Interviewer: The target is a DUF739 family protein from Limosilactobacillus: MVYLIFNYDKLKDRMQQLRYNQVSLAKATNIERVTLNQKINNRIMFKQDEILSIANALDIGSDEIGVYFFTLVVKKR

The starting minibinder is: SEEEQEEFLRELLELGKAIESGASEKKKDELYEKISKKMREAIAKKMGLDPKLEKIWFYKMAKNVAEELQ

Designer: However plausible, all structures and binding effects here are computed, not measured.

Interviewer: Binder Trp57 hydrogen-bonds to target Gln48 and lies against Ile51, Leu52 and Phe70. Binder Phe8 touches target Leu4, while binder Glu6 has no steady partner. What happens with p.Glu6Gln, p.Phe8Leu and p.Trp57Phe?

Designer: Predicted binding gets far weaker, and no reliable pose emerges. Shrinking both aromatics may remove support, but neither is tested alone. The start remains our template, the best design so far.

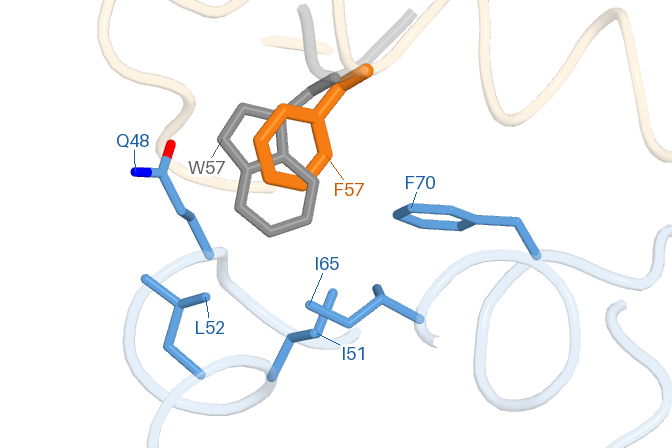
The p.Trp57Phe edit, old side chain gray and new orange, with target Gln48, Ile51, Leu52 and Phe70 in blue. Each close-up shows one of several predicted models, with close polar atoms joined by dashes; the description keeps to bonds found in a majority of the models.

Interviewer: Binder Lys46 contacts target Val2, Met45 and Lys47, binder Leu53 grazes target Gln48, and binder Glu68 meets target Thr71. Would p.Lys46Glu, p.Leu53Met and p.Glu68Gln hurt the grip?

Designer: No, they should improve it, and this becomes the template. Binder Glu46 loses target Val2 and binder Met53 stays peripheral, but binder Gln68 adds a hydrogen bond to target Leu72's backbone, one possible contributor.

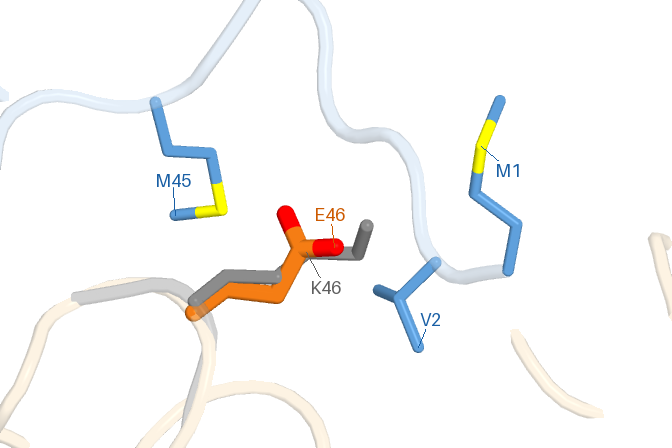
The p.Lys46Glu edit beside target Met1, Val2 and Met45.

Interviewer: Binder Asn64 hydrogen-bonds to target Thr71 and the backbone of Gly66, Val67 and Phe70. Should p.Asn64Ser bind worse than the template?

Designer: No, it should bind about the same, so the template stays. Serine keeps the bonds to target Gly66 and Phe70, which apparently suffice.

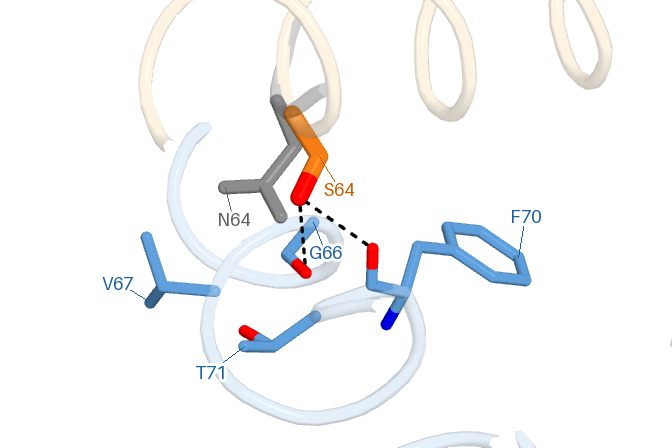
The p.Asn64Ser edit near target Gly66, Val67, Phe70 and Thr71.

Interviewer: Binder Leu9 only brushes target Leu4 and Leu72. Is p.Leu9Ile a gain-of-affinity edit?

Designer: Yes, predicted affinity improves, and the edit is kept. Isoleucine settles against target Leu72, so its branching nearer the backbone probably fits that hydrophobic neighbor better.

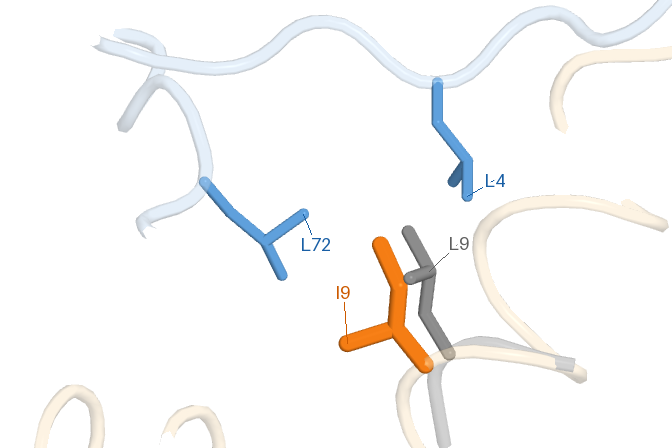
The p.Leu9Ile edit with target Leu4 and Leu72.

Interviewer: Binder Gln5 touches target Tyr3, binder Trp57 spans target Gln48, Ile51, Leu52 and Phe70, and binder Lys60 hydrogen-bonds to target Ser62. Judge p.Gln5Met, p.Trp57Ala and p.Lys60Thr: does binding drop?

Designer: No, predicted binding climbs, giving a new template with a shifted pose. Binder Met5 meets target Leu4, while binder Ala57 and Thr60 rest against target Phe70. Binder Met47 gains target Phe46, and binder Asp50 and Met53 engage target Gln48, though binder Ile9 leaves target Leu72. Smaller side chains may let the helix reseat itself.

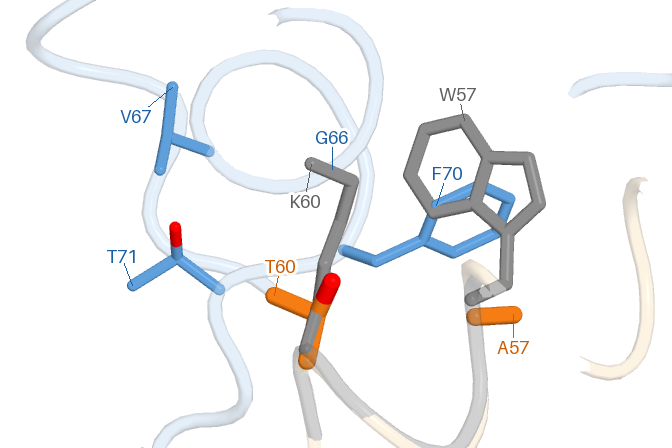
The p.Lys60Thr and p.Trp57Ala edits near target Gly66 and Phe70, with the old binder overlaid on the new pose.

Interviewer: Binder Leu12 scarcely reaches target Leu72. Can you tell me whether p.Leu12Ile improves affinity?

Designer: No, computed affinity drops, so leucine stays. Isoleucine makes no lasting contact. The lost touch is faint, so the binder's own packing may also matter.

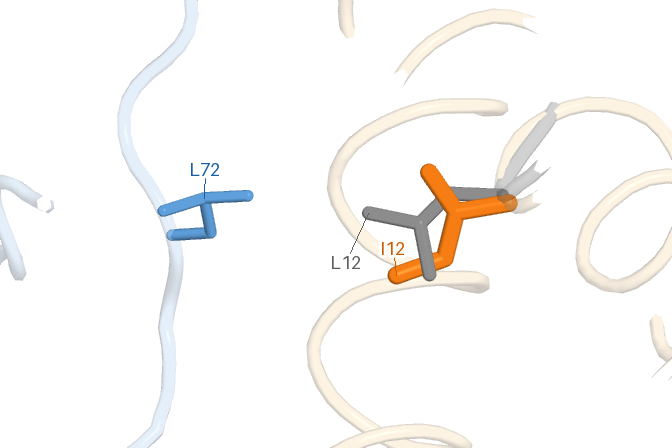
The p.Leu12Ile edit near target Leu72.

Interviewer: Binder Asn64 now touches target Thr71 and Leu72, bonding to the latter's backbone. Binder Glu20 and Glu41 lack steady target partners. What happens with p.Glu20Leu, p.Glu41Asp and p.Asn64Ser?

Designer: Modelled binding improves, and all three carry forward. Serine keeps the backbone bond, the other two remain off the interface, and binder Glu6 gains a salt bridge to target Arg77. The contacts don't reveal which edit helps.

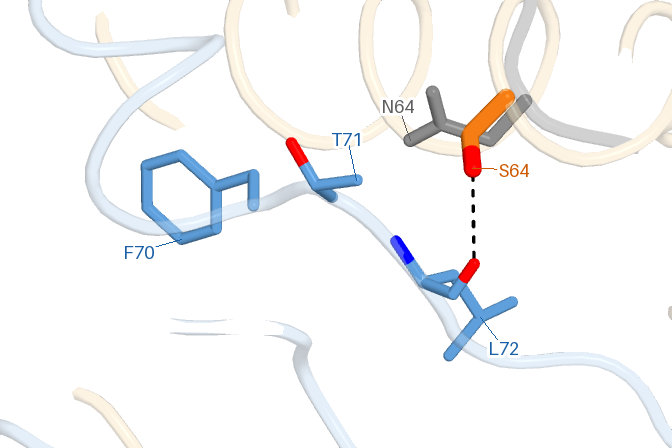
The p.Asn64Ser edit beside target Phe70, Thr71 and Leu72.

Interviewer: Binder Glu6 holds that bridge, while binder Ala57 and Thr60 share target Phe70. Would p.Glu6Ala, p.Ala57Trp and p.Thr60Ile hurt the grip?

Designer: Yes, they should weaken it greatly, and are discarded. Tryptophan regains its old partners, but the pose shifts, the bridge goes, and binder Met53 leaves target Gln48 and Ile65. Added bulk may undo the reseating.

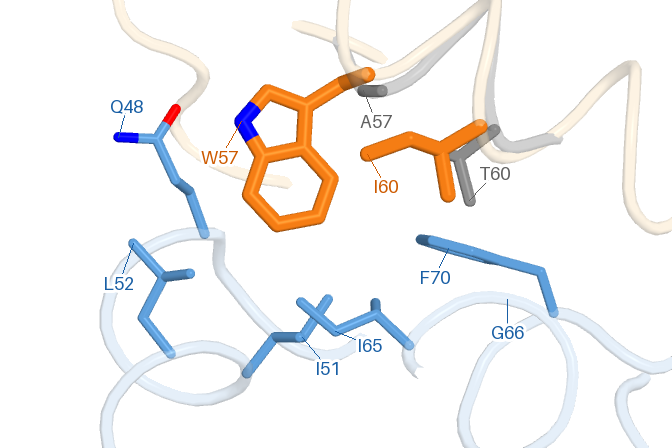
The p.Ala57Trp and p.Thr60Ile edits near target Gln48, Leu52 and Phe70, with the old binder overlaid on the new pose.

Interviewer: Binder Met39 skims target Val2. Binder Met47 nestles among target Met45, Phe46 and Phe70, the last shared with binder Ala57. Should p.Met39Val, p.Met47Phe and p.Ala57Met bind worse?

Designer: Yes, far worse than the template, by prediction. The valine makes no steady contact, binder Met57 keeps target Phe70, and binder Phe47 trades target Phe46 for Phe6. A rigid ring may fit less well than flexible methionine, though the edits aren't separated.

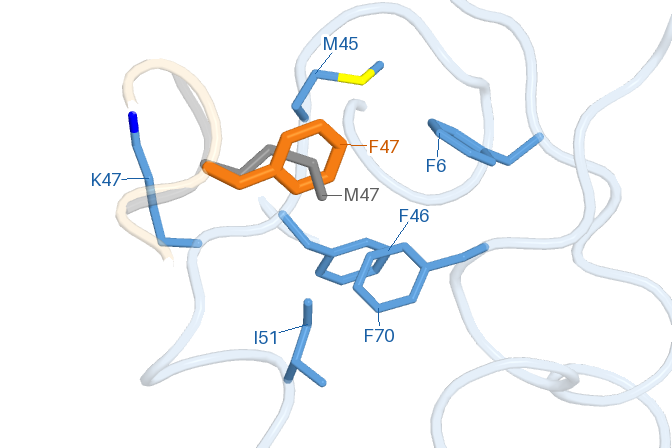
The p.Met47Phe edit among target Phe6, Met45, Phe46 and Phe70.

Interviewer: Binder Met53 lies against target Gln48, Ile65 and Phe70. Does p.Met53Asn gain affinity?

Designer: No, predicted affinity falls sharply. Asparagine hydrogen-bonds to target Gln48 but abandons Ile65 and Phe70. The polar bond apparently cannot repay the lost hydrophobic contact, so methionine stays.

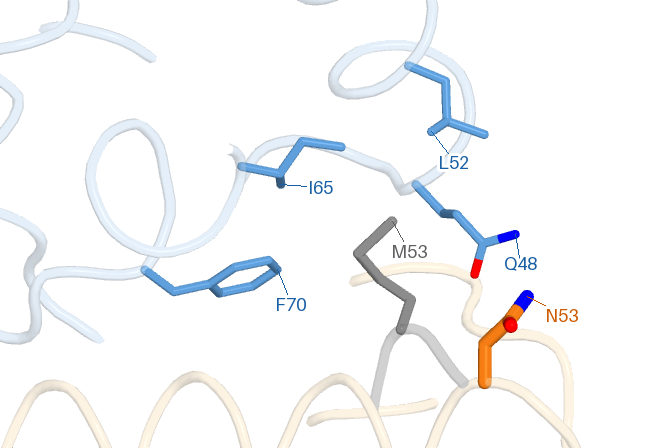
The p.Met53Asn edit with target Gln48, Ile65 and Phe70.

Interviewer: Besides those Met53 contacts, binder Ser64 engages target Thr71 and Leu72, and binder Val65 touches target Val74. Judge p.Met53Ser, p.Ser64Thr and p.Val65Met: does binding drop?

Designer: Yes, predicted binding drops steeply, and the template stands. Binder Ser53 only bonds to target Gln48, binder Thr64 lacks the bond to target Leu72, and binder Met65 leaves target Val74. Lost hydrophobic contact at position 53 again seems a likely contributor.

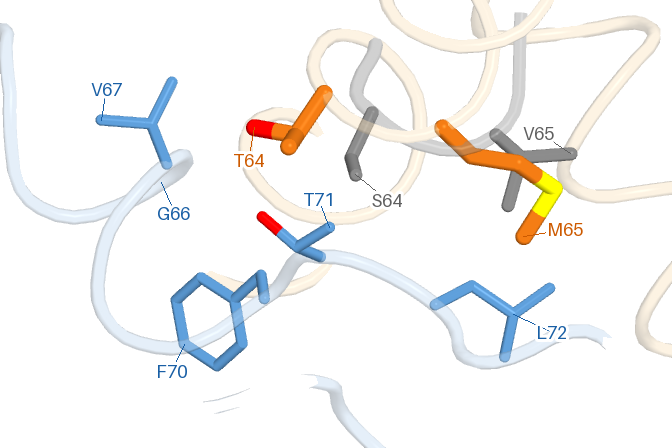
The p.Ser64Thr and p.Val65Met edits near target Phe70, Thr71 and Leu72, with the old binder overlaid on the new pose.

Interviewer: Binder Gln68 hydrogen-bonds to the target backbone at Leu72 and Val74, binder Glu6 pairs with target Arg77, and binder Arg10 has no steady partner. Do p.Glu6Leu, p.Arg10Lys and p.Gln68Thr improve affinity?

Designer: No, expected affinity is steady, leaving the template unchanged. Those polar links vanish, but binder Thr68 still touches target Val74. New contacts, from binder Ser64 to target Leu72 and binder Leu69 to target Lys76, may compensate.

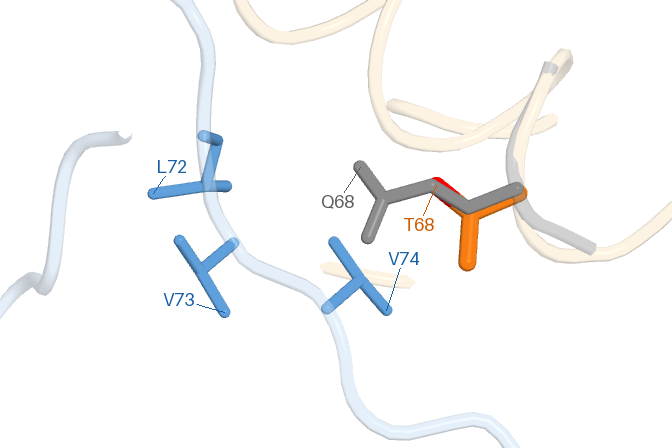
The p.Gln68Thr edit beside target Leu72, Val73 and Val74.

Interviewer: Binder Glu46 contacts target Met45 and Lys47, binder Asp50 hydrogen-bonds to target Gln48, and binder Met61 sits among target Leu4, Phe6 and Leu72. What happens with p.Glu46Asp, p.Asp50His and p.Met61Trp?

Designer: Predicted binding gets much weaker, so none is kept. Binder Asp46 adds target Met1 and binder Trp61 adds target Phe70, but binder His50 loses the side-chain bond to target Gln48. That loss, or crowding by tryptophan, may outweigh the additions.

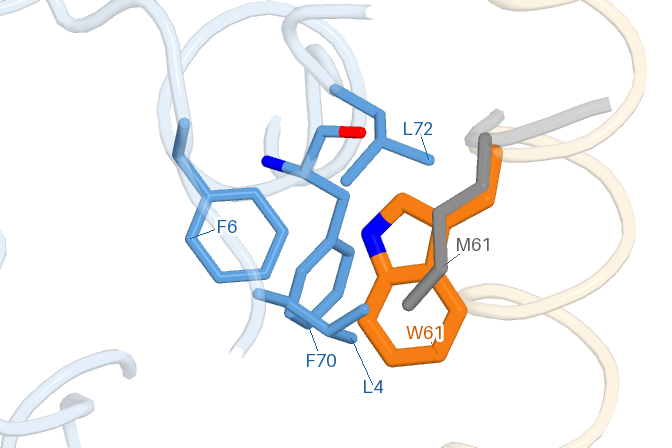
The p.Met61Trp edit among target Leu4, Phe6, Phe70 and Leu72.

Interviewer: Binder Ile43 rests against target Val2 and Leu4. Would p.Ile43Val hurt the grip?

Designer: No, binding should hold steady, though the template keeps isoleucine. The shorter valine reaches only target Val2, and the bridge to target Arg77 lapses, suggesting neither lost contact is essential.

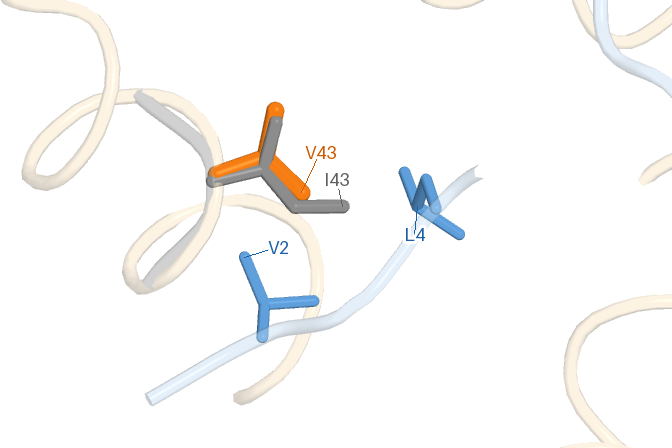
The p.Ile43Val edit with target Val2 and Leu4.

Interviewer: Binder Phe8 and Leu12 graze target Leu4 and Leu72 respectively, and binder Leu69 touches target Val74. Should p.Phe8Tyr, p.Leu12Val and p.Leu69Trp bind worse?

Designer: Yes, they should bind far worse, and are dropped. Tryptophan keeps target Val74, but both light contacts disappear and binder Met5 loses target Leu4. Disturbed packing of the binder's first helix might explain it.

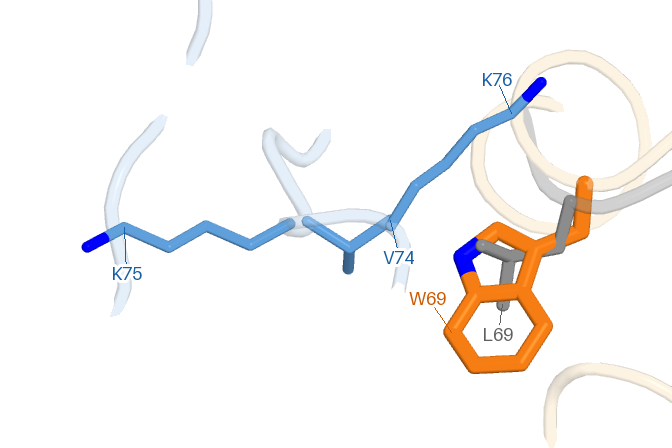
The p.Leu69Trp edit near target Val74, Lys75 and Lys76.

Interviewer: Given binder Leu12's faint contact with target Leu72, is p.Leu12His a gain-of-affinity edit?

Designer: No, it reduces predicted affinity, and leucine stays. Histidine finds no steady partner, while binder Met5 and Ile43 lose target Leu4 and Val2 respectively. Since isoleucine also fares worse, leucine's particular shape may support its neighbors.

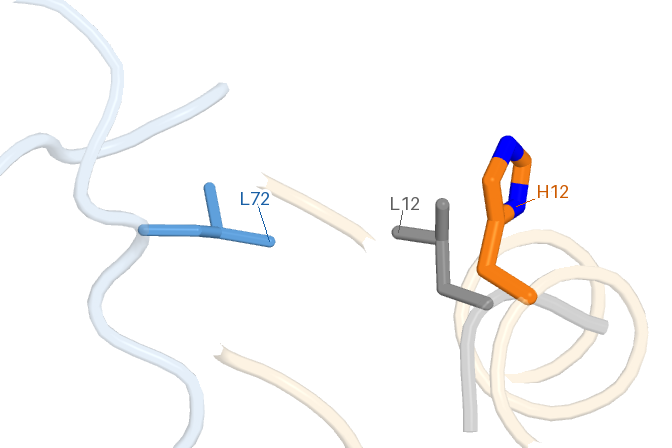
The p.Leu12His edit near target Leu72.

Interviewer: Binder Thr60 meets target Gly66 and Phe70, binder Met61 covers target Leu4, Phe6 and Leu72, and binder Gln68 bonds to the target backbone. Judge p.Thr60Asn, p.Met61Tyr and p.Gln68Ile: does binding drop?

Designer: Yes, computed binding drops heavily, so the template holds. Asparagine keeps threonine's partners, isoleucine cannot make glutamine's bonds, and target Leu4 loses binder positions 5, 43 and 61. The tyrosine ring may disrupt that cluster, though it isn't tested alone.

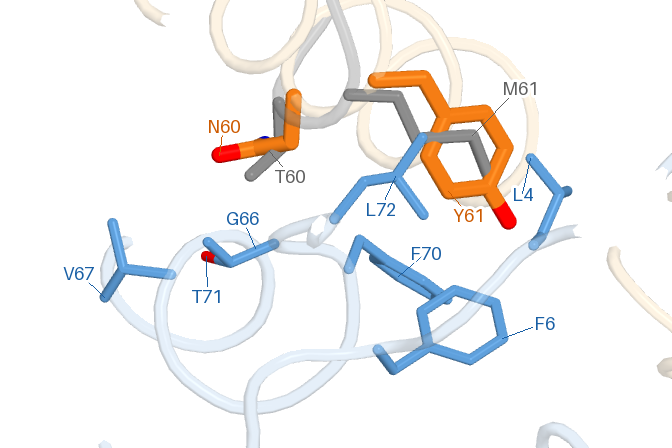
The p.Met61Tyr and p.Thr60Asn edits with target Leu4, Phe6, Gly66, Phe70 and Leu72.

Interviewer: Binder Met47 contacts target Met45, Phe46 and Phe70. Can you tell me whether p.Met47Tyr improves affinity?

Designer: No, predicted affinity drops. Like phenylalanine, tyrosine trades target Phe46 for Phe6, and here binder Met53 also loses target Phe70. This single edit supports the inference that the site prefers a flexible chain.

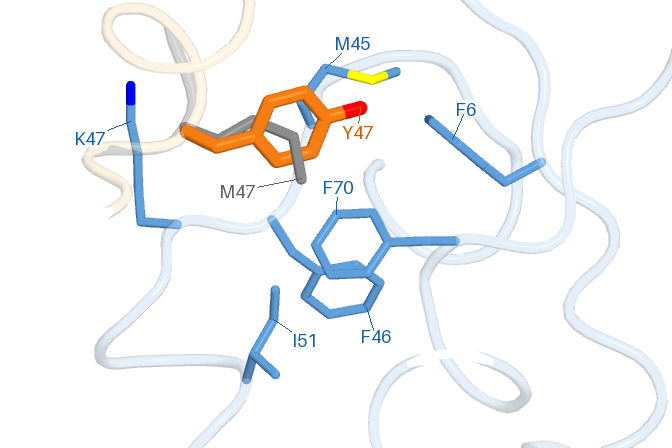
The p.Met47Tyr edit among target Phe6, Met45, Phe46 and Phe70.

Interviewer: Which design is best overall?

Designer: The template completed by p.Glu20Leu, p.Glu41Asp and p.Asn64Ser. It has a confidently modelled interface and is predicted to bind far better than the start: SEEEMEEFIRELLELGKAILSGASEKKKDELYEKISKKMRDAIAKEMGLDPKMEKIAFYTMAKSVAEQLQ

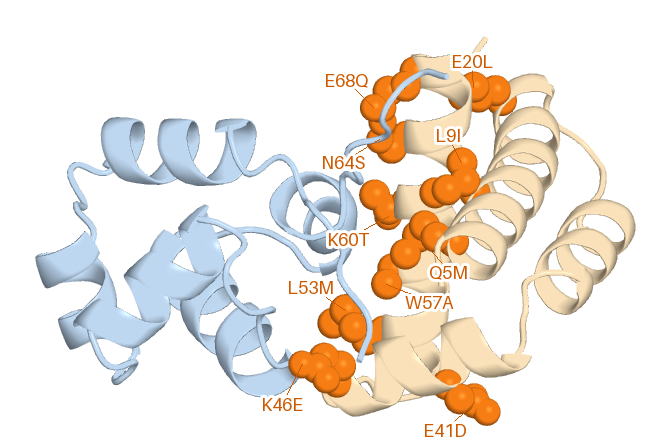
The whole final complex, target pale blue and binder pale orange, with side chains differing from the start as orange spheres.

Interviewer: What does this target want from a binder?

Designer: The predictions favor flexible hydrophobic side chains around target Phe70. Single edits make the clearest case for binder Met53, which also reaches target Ile65, and binder Met47, beside target Met45 and Phe46. They also favor binder Leu12, despite its marginal contact.

Combined edits suggest keeping binder Ala57 and Thr60 small, and binder Met5 and Met61 against target Leu4. Polar anchors flank this core: binder Asp50 bonds to target Gln48, and binder Ser64 and Gln68 to the target backbone around Leu72. That glutamine and the salt bridge to target Arg77 appear replaceable.

On the binder, the predictions discourage short polar residues at 53, aromatic rings at 47 and, less certainly, added bulk at 57, 60 and 61.